# Recognizing a cupin surface with a strand and a helix

A site that combines exposed backbone with nonpolar side chains poses two chemical problems: a partner must satisfy the backbone's hydrogen bonds and also fit the shape of the hydrophobic surface. The target here, a mannose-6-phosphate isomerase-like protein of the cupin superfamily from Actinomycetes, presented such a site to an 85-residue minibinder. Binding was never measured; every structure and outcome below came from computational prediction.

Target sequence: MTLTPIELFASAIHLRPGGRIHAGPGPVDSGGDGWRLKAFHAKTGDDVRADHWQVNPDAEEIVSCVIGKIRLYLRPEEPGRREEEIRLTAGTAAIVPRGRWHRIQLDIPSTVMTITPPGGARLEKRAGPDPRYDRLHA

Starting binder sequence: SSIKLISEFMIRLNKDTLLHVEVYRDDEKKEISVKIYDKNGLVVLLKYNKKTRKAGFEINEDADDDTKAFALIIAAAIVLVLAQS

Co-folded model of the target and the binder:
């Protein structure tokens, strides 16, 4: 019997502690009870959800840059502090700590891989670019 | 030998590159091994020992740079998940 290859950029690879591995729909993060390995080509900020913060409340995430250059920002845990910036060039990765809100920014078009924990990430839209517009709409 | 093949699958990176992945577990040594091959042979061997918490790897330096990066990250992801059990 011939094994059908997993198409890396069209699938999410589901990994379970018992060693069970299978492919599911990608690149959409549907959540679930397994870890997911995802790979995607990012050309614009929308491809990395640059307008949102993301968090995994109960586990760490790995974000890696395979090709290109990206920046990983960690949202400060105390008011008034700056975002922490981690630059990821080709062949490098970073661990996002459990419970830390983060976002990705592209420096150039890049290929990104992520290893995300079970249960899916939470998203929070970033504040708009101009606070005066927010007051006008209130 | 106490080494068991626990998973085997193929991953296509693009029309030209197909990776073959083999995952082994040695229950006596408490060791996880991931071997990833392309058409020219082994690209990455990653081993992790759950008892000593030490990792070792071998990379075929002659393999394509992008292929090496994909293979290493894929192997690391598998080890990460399996080391948690």
């Amino acid at each position: 019997m011939t094994l059908t290859p997993i198409e890396l950029f069209a699938s999410a690879i589901h990994l379970r502690p018992g060693g069970r591995i299978h492919a599911g729909p990608g690149p959409v993060d549907s959540g679930g009870d397994g870890w997911r390995l995802k790979a995607f080509h990012a050309k614009t900020g929308d491809d990395v959800r640059a307008d949102h913060w993301q968090v995994n409340p109960d586990a760490e995430e790995i974000v890696s840059c395979v090709i290109g250059k990206i920046r990983l920002y960690l949202r400060p845990e105390e008011p008034g502090r700056r975002e922490e910036e981690i630059r990821l060039t080709a062949g490098t990765a970073a661990i996002v700590p459990r419970g830390r809100w983060h976002r990705i920014q592209l420096d150039i078009p890049s290929t990104v891989m992520t290893i995300t924990p079970p249960g899916g990430a939470r998203l929070e839209k970033r504040a708009g670019p101009d606070p005066r517009y927010d007051r006008l709409h209130a | 030998s106490s080494i068991k093949l626990i998973s085997e699958f193929m991953i296509r990176l693009n029309k030209d590159t197909l990776l073959h992945v083999e995952v082994y577990r040695d229950d006596e040594k408490k060791e996880i091994s991931v071997k990833i091959y392309d058409k020219n042979g082994l690209v990455v061997l990653l081993k992790y020992n759950k008892k000593t918490r030490k990792a070792g790897f071998e990379i075929n330096e002659d393999a394509d740079d992008d292929t090496k990066a994909f293979a290493l990250i894929i192997a690391a992801a598998i080890v990460l998940v399996l080391a948690q059990s």

In the starting model, the binder's first strand ran beside the target's N-terminal segment, with binder Met10 and Arg12 making backbone hydrogen bonds to it. The binder's helix lay across the target's strands, presenting Phe70, Ile73, Ile74, Ala77, Leu80 and Val81. Each trial edited the best design so far, called the incumbent, and was compared with it.

## The first strand and the helix face

Trial 1, p.Ile11Val, left predicted binding about the same. Binder Ile11 had touched target Leu8 and Ile13, whereas valine, shorter by one carbon, reached only Leu8. The contact with Ile13 therefore appeared dispensable. The starting design remained the incumbent.

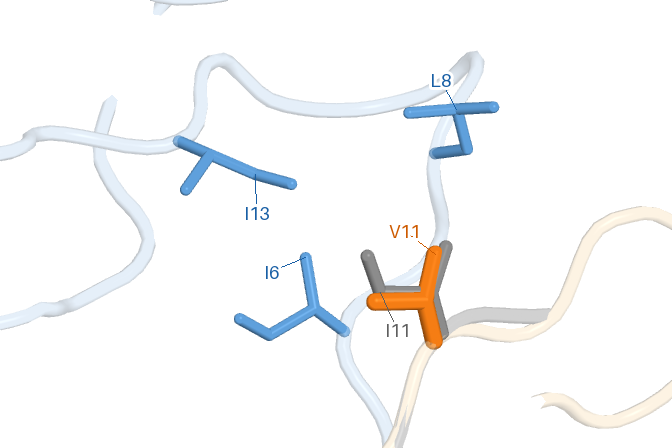
The p.Ile11Val edit, with the old side chain in gray, the new one in orange, and target Ile6, Leu8 and Ile13 in blue. Each close-up shows one of several predicted models, with close polar atoms joined by dashes; the description keeps to bonds found in a majority of the models.

In trial 2, p.Val81Leu made predicted binding far weaker and was discarded. Near the end of the binder's helix, Val81 had nestled among target Leu15, Arg16, Pro17 and Trp35. With leucine, the binder could not be placed reliably, so no new contacts could be read. Both residues are hydrophobic, which suggested that leucine's extra length or different branching did not fit.

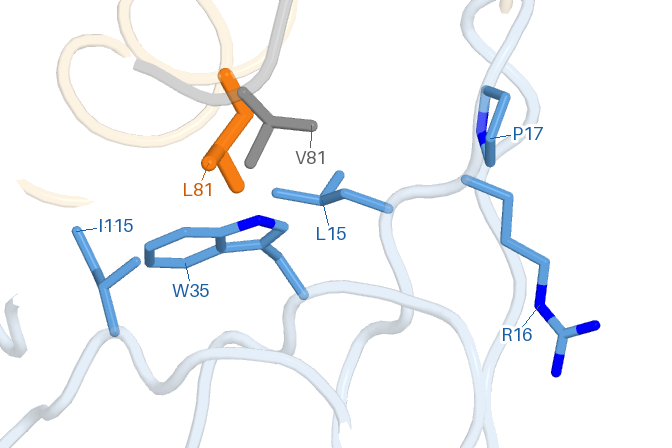
The p.Val81Leu edit beside target Leu15, Arg16, Pro17, Trp35 and Ile115.

Trial 3 combined p.Ile11Val with p.Ile74Met, and predicted affinity fell sharply. Binder Val11 again touched only target Leu8. On the helix, Met74 met target Leu37 as isoleucine had, and binder Ser7 gained a contact with target Ile21. Since the valine alone had been neutral, the methionine was the likelier cause, although the contacts did not explain the loss. The pair was rejected.

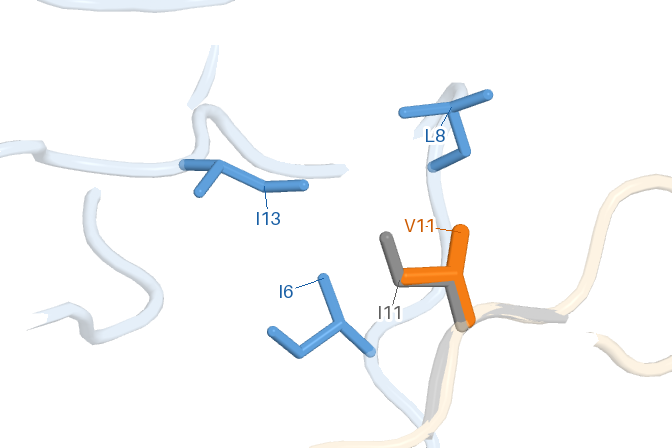
The p.Ile11Val edit of trial 3, with target Ile6, Leu8 and Ile13.

With p.Met10Gln and p.Ile74Phe, trial 4 gave much weaker predicted binding, and neither edit was kept. Binder Met10 had rested against target Leu3 and Pro5 while its backbone bonded to Ile6, and binder Ile74 had touched target Leu37. The variant had no dependable bound arrangement. A polar amide on the strand or a bulky ring on the helix could each have been responsible.

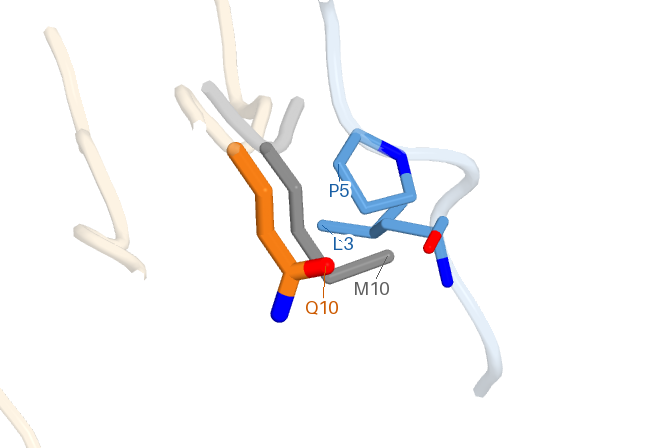
The p.Met10Gln edit near target Leu3 and Pro5.

## The outer half of the helix and the paired strand

Trial 5 introduced p.Gln84Lys, and predicted affinity rose. At the end of the binder's helix, glutamine had leaned against target Trp35. Lysine preserved that contact and added a salt bridge to target Glu60. It probably suited the site because its hydrocarbon stem could lie along the indole while its charged tip reached the carboxylate. This variant became the incumbent.

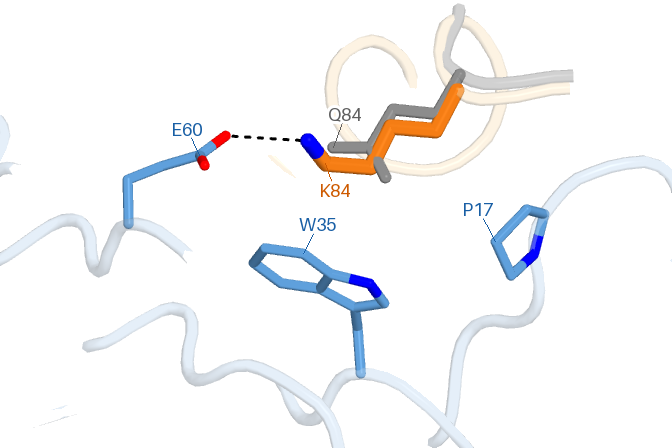
The p.Gln84Lys edit with target Pro17, Trp35 and Glu60.

The edits of trial 6, p.Leu13Tyr and p.Ala77Leu, greatly weakened predicted binding and were dropped. Binder Leu13 had contacted target Leu8 from the strand, and binder Ala77 had sat against target Leu37 and Ile115. No trustworthy complex emerged once both were enlarged. Crowding was plausible, especially where only a methyl group had faced the target, but the two effects could not be separated.

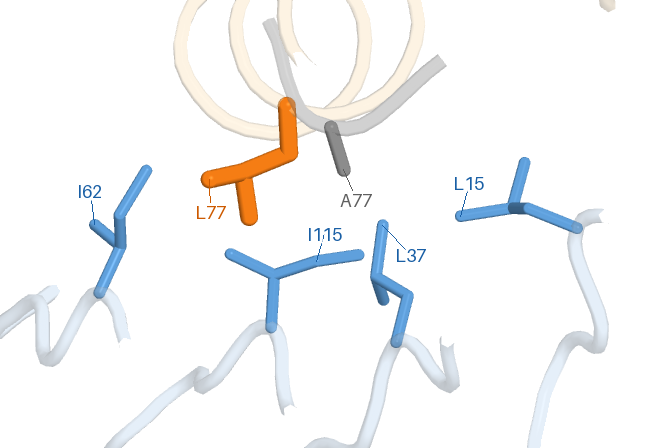
The p.Ala77Leu edit among target Leu15, Leu37, Ile62 and Ile115.

In trial 7, p.Glu8Asp made no appreciable difference to predicted affinity. Glu8, on the binder's first strand, had only grazed target Leu3, and the shorter aspartate found no lasting partner. Binder Met10 also lost its contact with Leu3, suggesting that this fringe of the target contributed little. The incumbent stood.

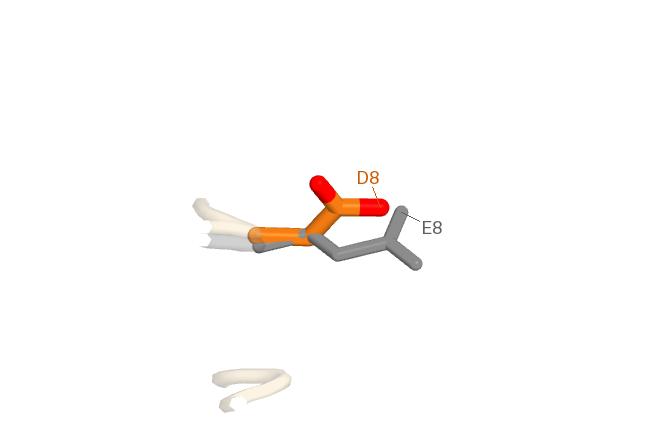
The p.Glu8Asp edit, with no target residue near enough to be drawn.

Trial 8 tested p.Ile11Met, for which predicted binding was far weaker. Methionine touched target Leu8 and Ile13, just as isoleucine had. Elsewhere, binder Arg12 lost contact with target Pro5, while binder Ser7 and Ile74 gained target Ile21 and Met113, respectively. These shifts offered no clear explanation. Isoleucine and valine both branch at the beta carbon and favor strands, so the flexible methionine may have supported the pairing less well. It was not retained.

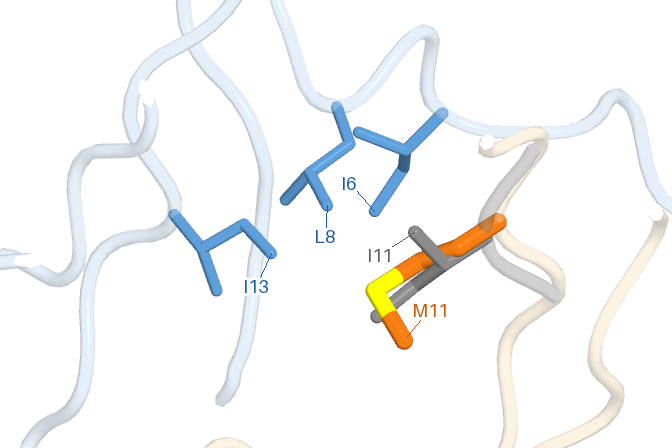
The p.Ile11Met edit facing target Ile6, Leu8 and Ile13.

Trial 9 paired p.Ile11Val with p.Leu80His, and predicted binding was stronger. Binder Val11 kept target Leu8 and gave up Ile13. On the helix, Leu80 had lain against target Trp35 and Ile62; histidine left Trp35, kept Ile62, and both touched and hydrogen-bonded to target Glu60. Because the valine had been neutral in trial 1, the gain probably came from giving that carboxylate a polar partner. Both edits joined Lys84 in the new incumbent.

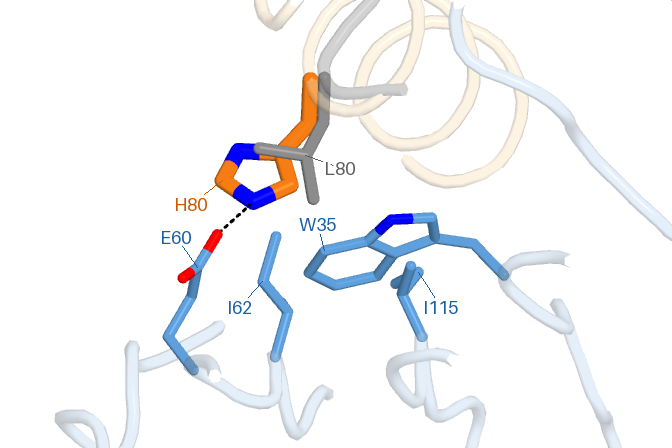
The p.Leu80His edit with target Trp35, Glu60, Ile62 and Ile115.

## The chain termini and the start of the helix

After p.Ser2Thr in trial 10, predicted affinity held steady. The position lay in a loop at the binder's N terminus, where neither serine nor threonine maintained contact with the target. An added methyl group there presumably had nothing to act on, and the edit was not adopted.

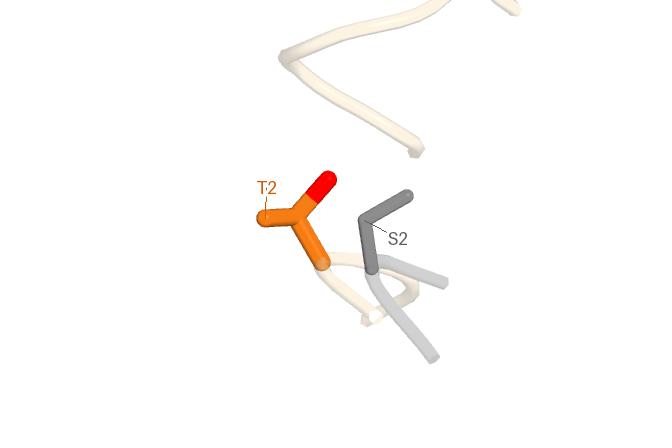
The p.Ser2Thr edit, with no target residue within drawing distance.

Trial 11, p.Glu8Phe, left predicted binding essentially unchanged. In the incumbent, binder Glu8 had touched target Met1; the phenylalanine lay against target Leu3 instead. Glutamate, aspartate and an aromatic ring had all performed similarly, so this strand position seemed to have little chemical preference. Glu8 stayed.

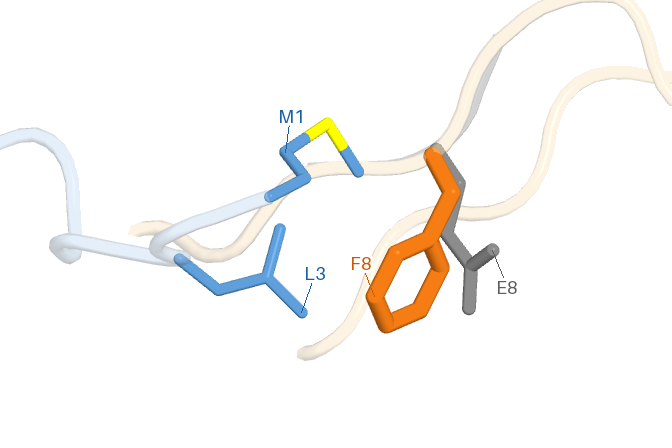
The p.Glu8Phe edit beside target Met1 and Leu3.

Trial 12 brought together p.Val11Ile and p.Asp66Ser, with no clear change in predicted affinity. The restored isoleucine regained target Ile13, and binder Ile74 picked up target Met113. Near the start of the helix, Ser66 touched target Ile67 as aspartate had. The extra nonpolar contacts brought no evident benefit, consistent with valine and isoleucine being interchangeable at binder position 11. The incumbent was retained.

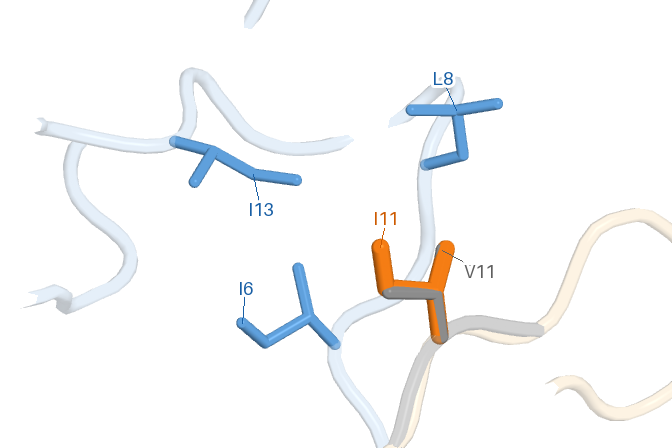
The p.Val11Ile edit alongside target Ile6, Leu8 and Ile13.

In trial 13, p.Asp66Glu produced neither stronger nor weaker predicted binding and was set aside. The longer acid still met target Ile67. Aspartate, serine and glutamate had each made this contact, which implied that it needed neither a particular length nor a charge.

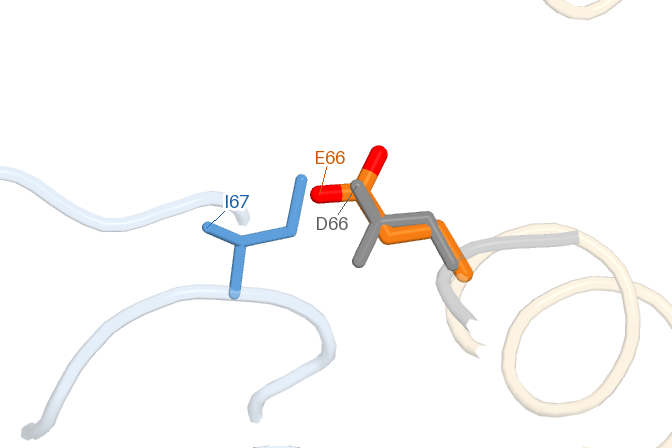
The p.Asp66Glu edit next to target Ile67.

## The hydrophobic center and the strands beside it

Trial 14 combined p.Phe70Gln and p.Ala77Tyr, and predicted affinity fell steeply. Binder Phe70 had occupied a broad patch formed by target Leu8, Phe9, Val66, Thr111 and Met113, while binder Ala77 had fitted against target Leu37 and Ile115. The variant's placement was too uncertain to interpret. Losing the ring at position 70, forcing one in at position 77, or both could have spoiled the fit. Neither edit was carried forward.

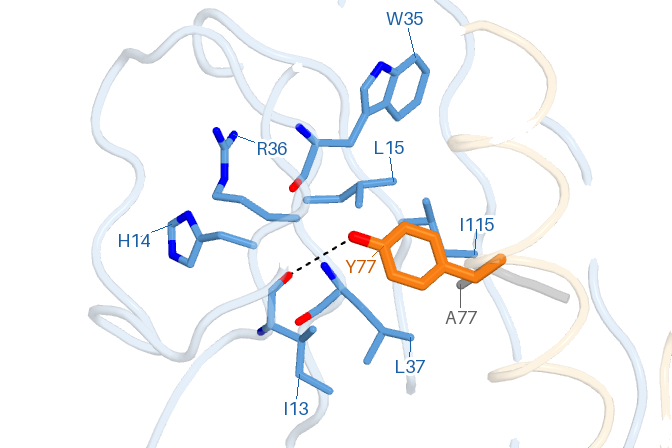
The p.Ala77Tyr edit amid target residues including Ile13, Leu15, Trp35, Leu37 and Ile115.

With p.Met10Ala in trial 15, predicted binding stayed about level. Like methionine, alanine touched target Pro5 and made the backbone hydrogen bond to target Ile6, although binder Glu8 lost its contact with target Met1. This strand position apparently worked mainly through its backbone and needed little side chain. The incumbent kept Met10.

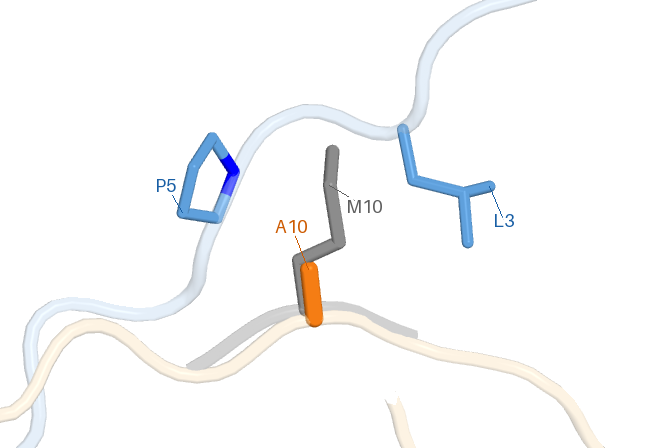
The p.Met10Ala edit with target Leu3 and Pro5.

Trial 16 introduced p.Arg12Ile and p.Lys84Met, which together made predicted binding much weaker. Binder Ile12 preserved arginine's backbone bonds to target Ile6 and Leu8 and its contacts with Pro5 and Glu7, but lost the salt bridge to Glu7. Binder Met84 likewise kept target Trp35 but lost the bridge to Glu60. The contact between binder Glu8 and target Met1 also disappeared, as it had harmlessly in trial 15. The missing charge pairs were thus the likeliest cause, in unknown shares, and the variant was rejected.

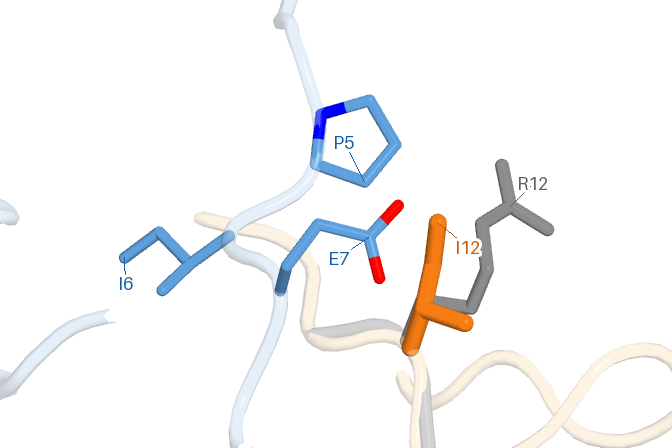
The p.Arg12Ile edit beside target Pro5, Ile6 and Glu7.

In trial 17, p.Leu18Gly and p.Ile74Val led to a large fall in predicted affinity and were discarded. Leu18, on the binder's second strand, had covered target Pro5, and binder Ile74 had met target Leu37. The edited binder had no reliable position on the target. Both edits removed nonpolar surface, and glycine may also have loosened the binder's sheet, so neither could be singled out.

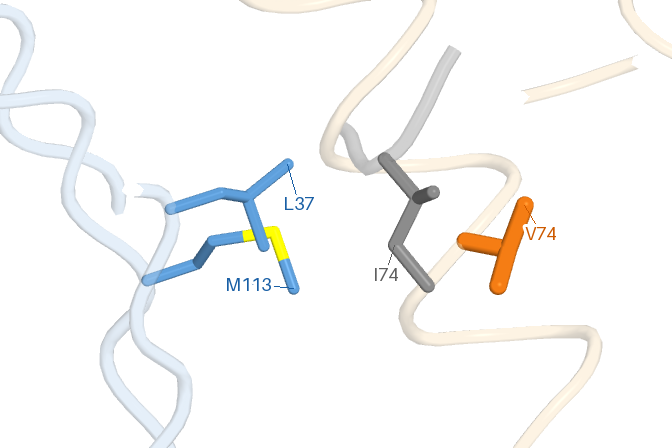
The p.Ile74Val edit near target Leu37 and Met113.

## The whole interface

The best design overall was the incumbent from trial 9, carrying p.Ile11Val, p.Leu80His and p.Gln84Lys. Its predicted binding was far stronger than that of the starting design, and its interface was modelled with confidence.

Final binder sequence: SSIKLISEFMVRLNKDTLLHVEVYRDDEKKEISVKIYDKNGLVVLLKYNKKTRKAGFEINEDADDDTKAFALIIAAAIVHVLAKS

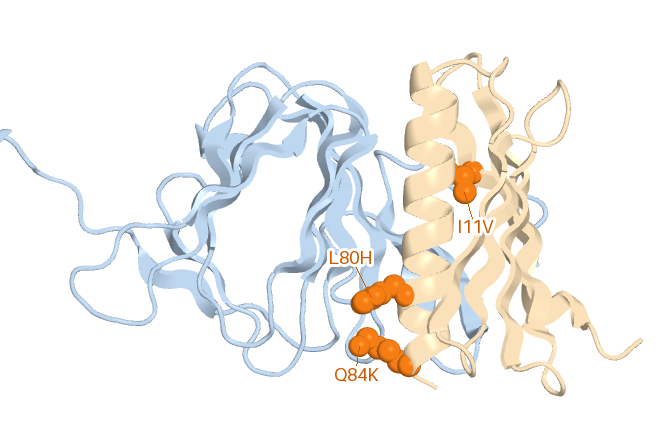
The whole final complex, with the target in pale blue, the binder in pale orange, and side chains that differ from the start as orange spheres.

The predictions favored a binder that paired with the target's N-terminal backbone through positions 10 and 12 and held a beta-branched valine or isoleucine between them. Its helix covered the nonpolar surface with an aromatic ring at position 70, isoleucine at 74, a small alanine at 77 and a compact valine at 81. Of those helix positions, only 81 was edited alone, so the other preferences were less certain.

Around that center, the predictions favored partners for the target's acids: a hydrogen-bonding histidine at binder position 80 and a lysine at 84 for target Glu60, and probably an arginine at binder position 12 for target Glu7. Binder positions 2, 8 and 66 tolerated every replacement tried. The changes to avoid, by these predictions, were methionine at 11 and probably at 74, leucine at 81, and removal of both salt bridges. Paired edits also cautioned against adding bulk at 77 or stripping nonpolar side chains from 18 and 70.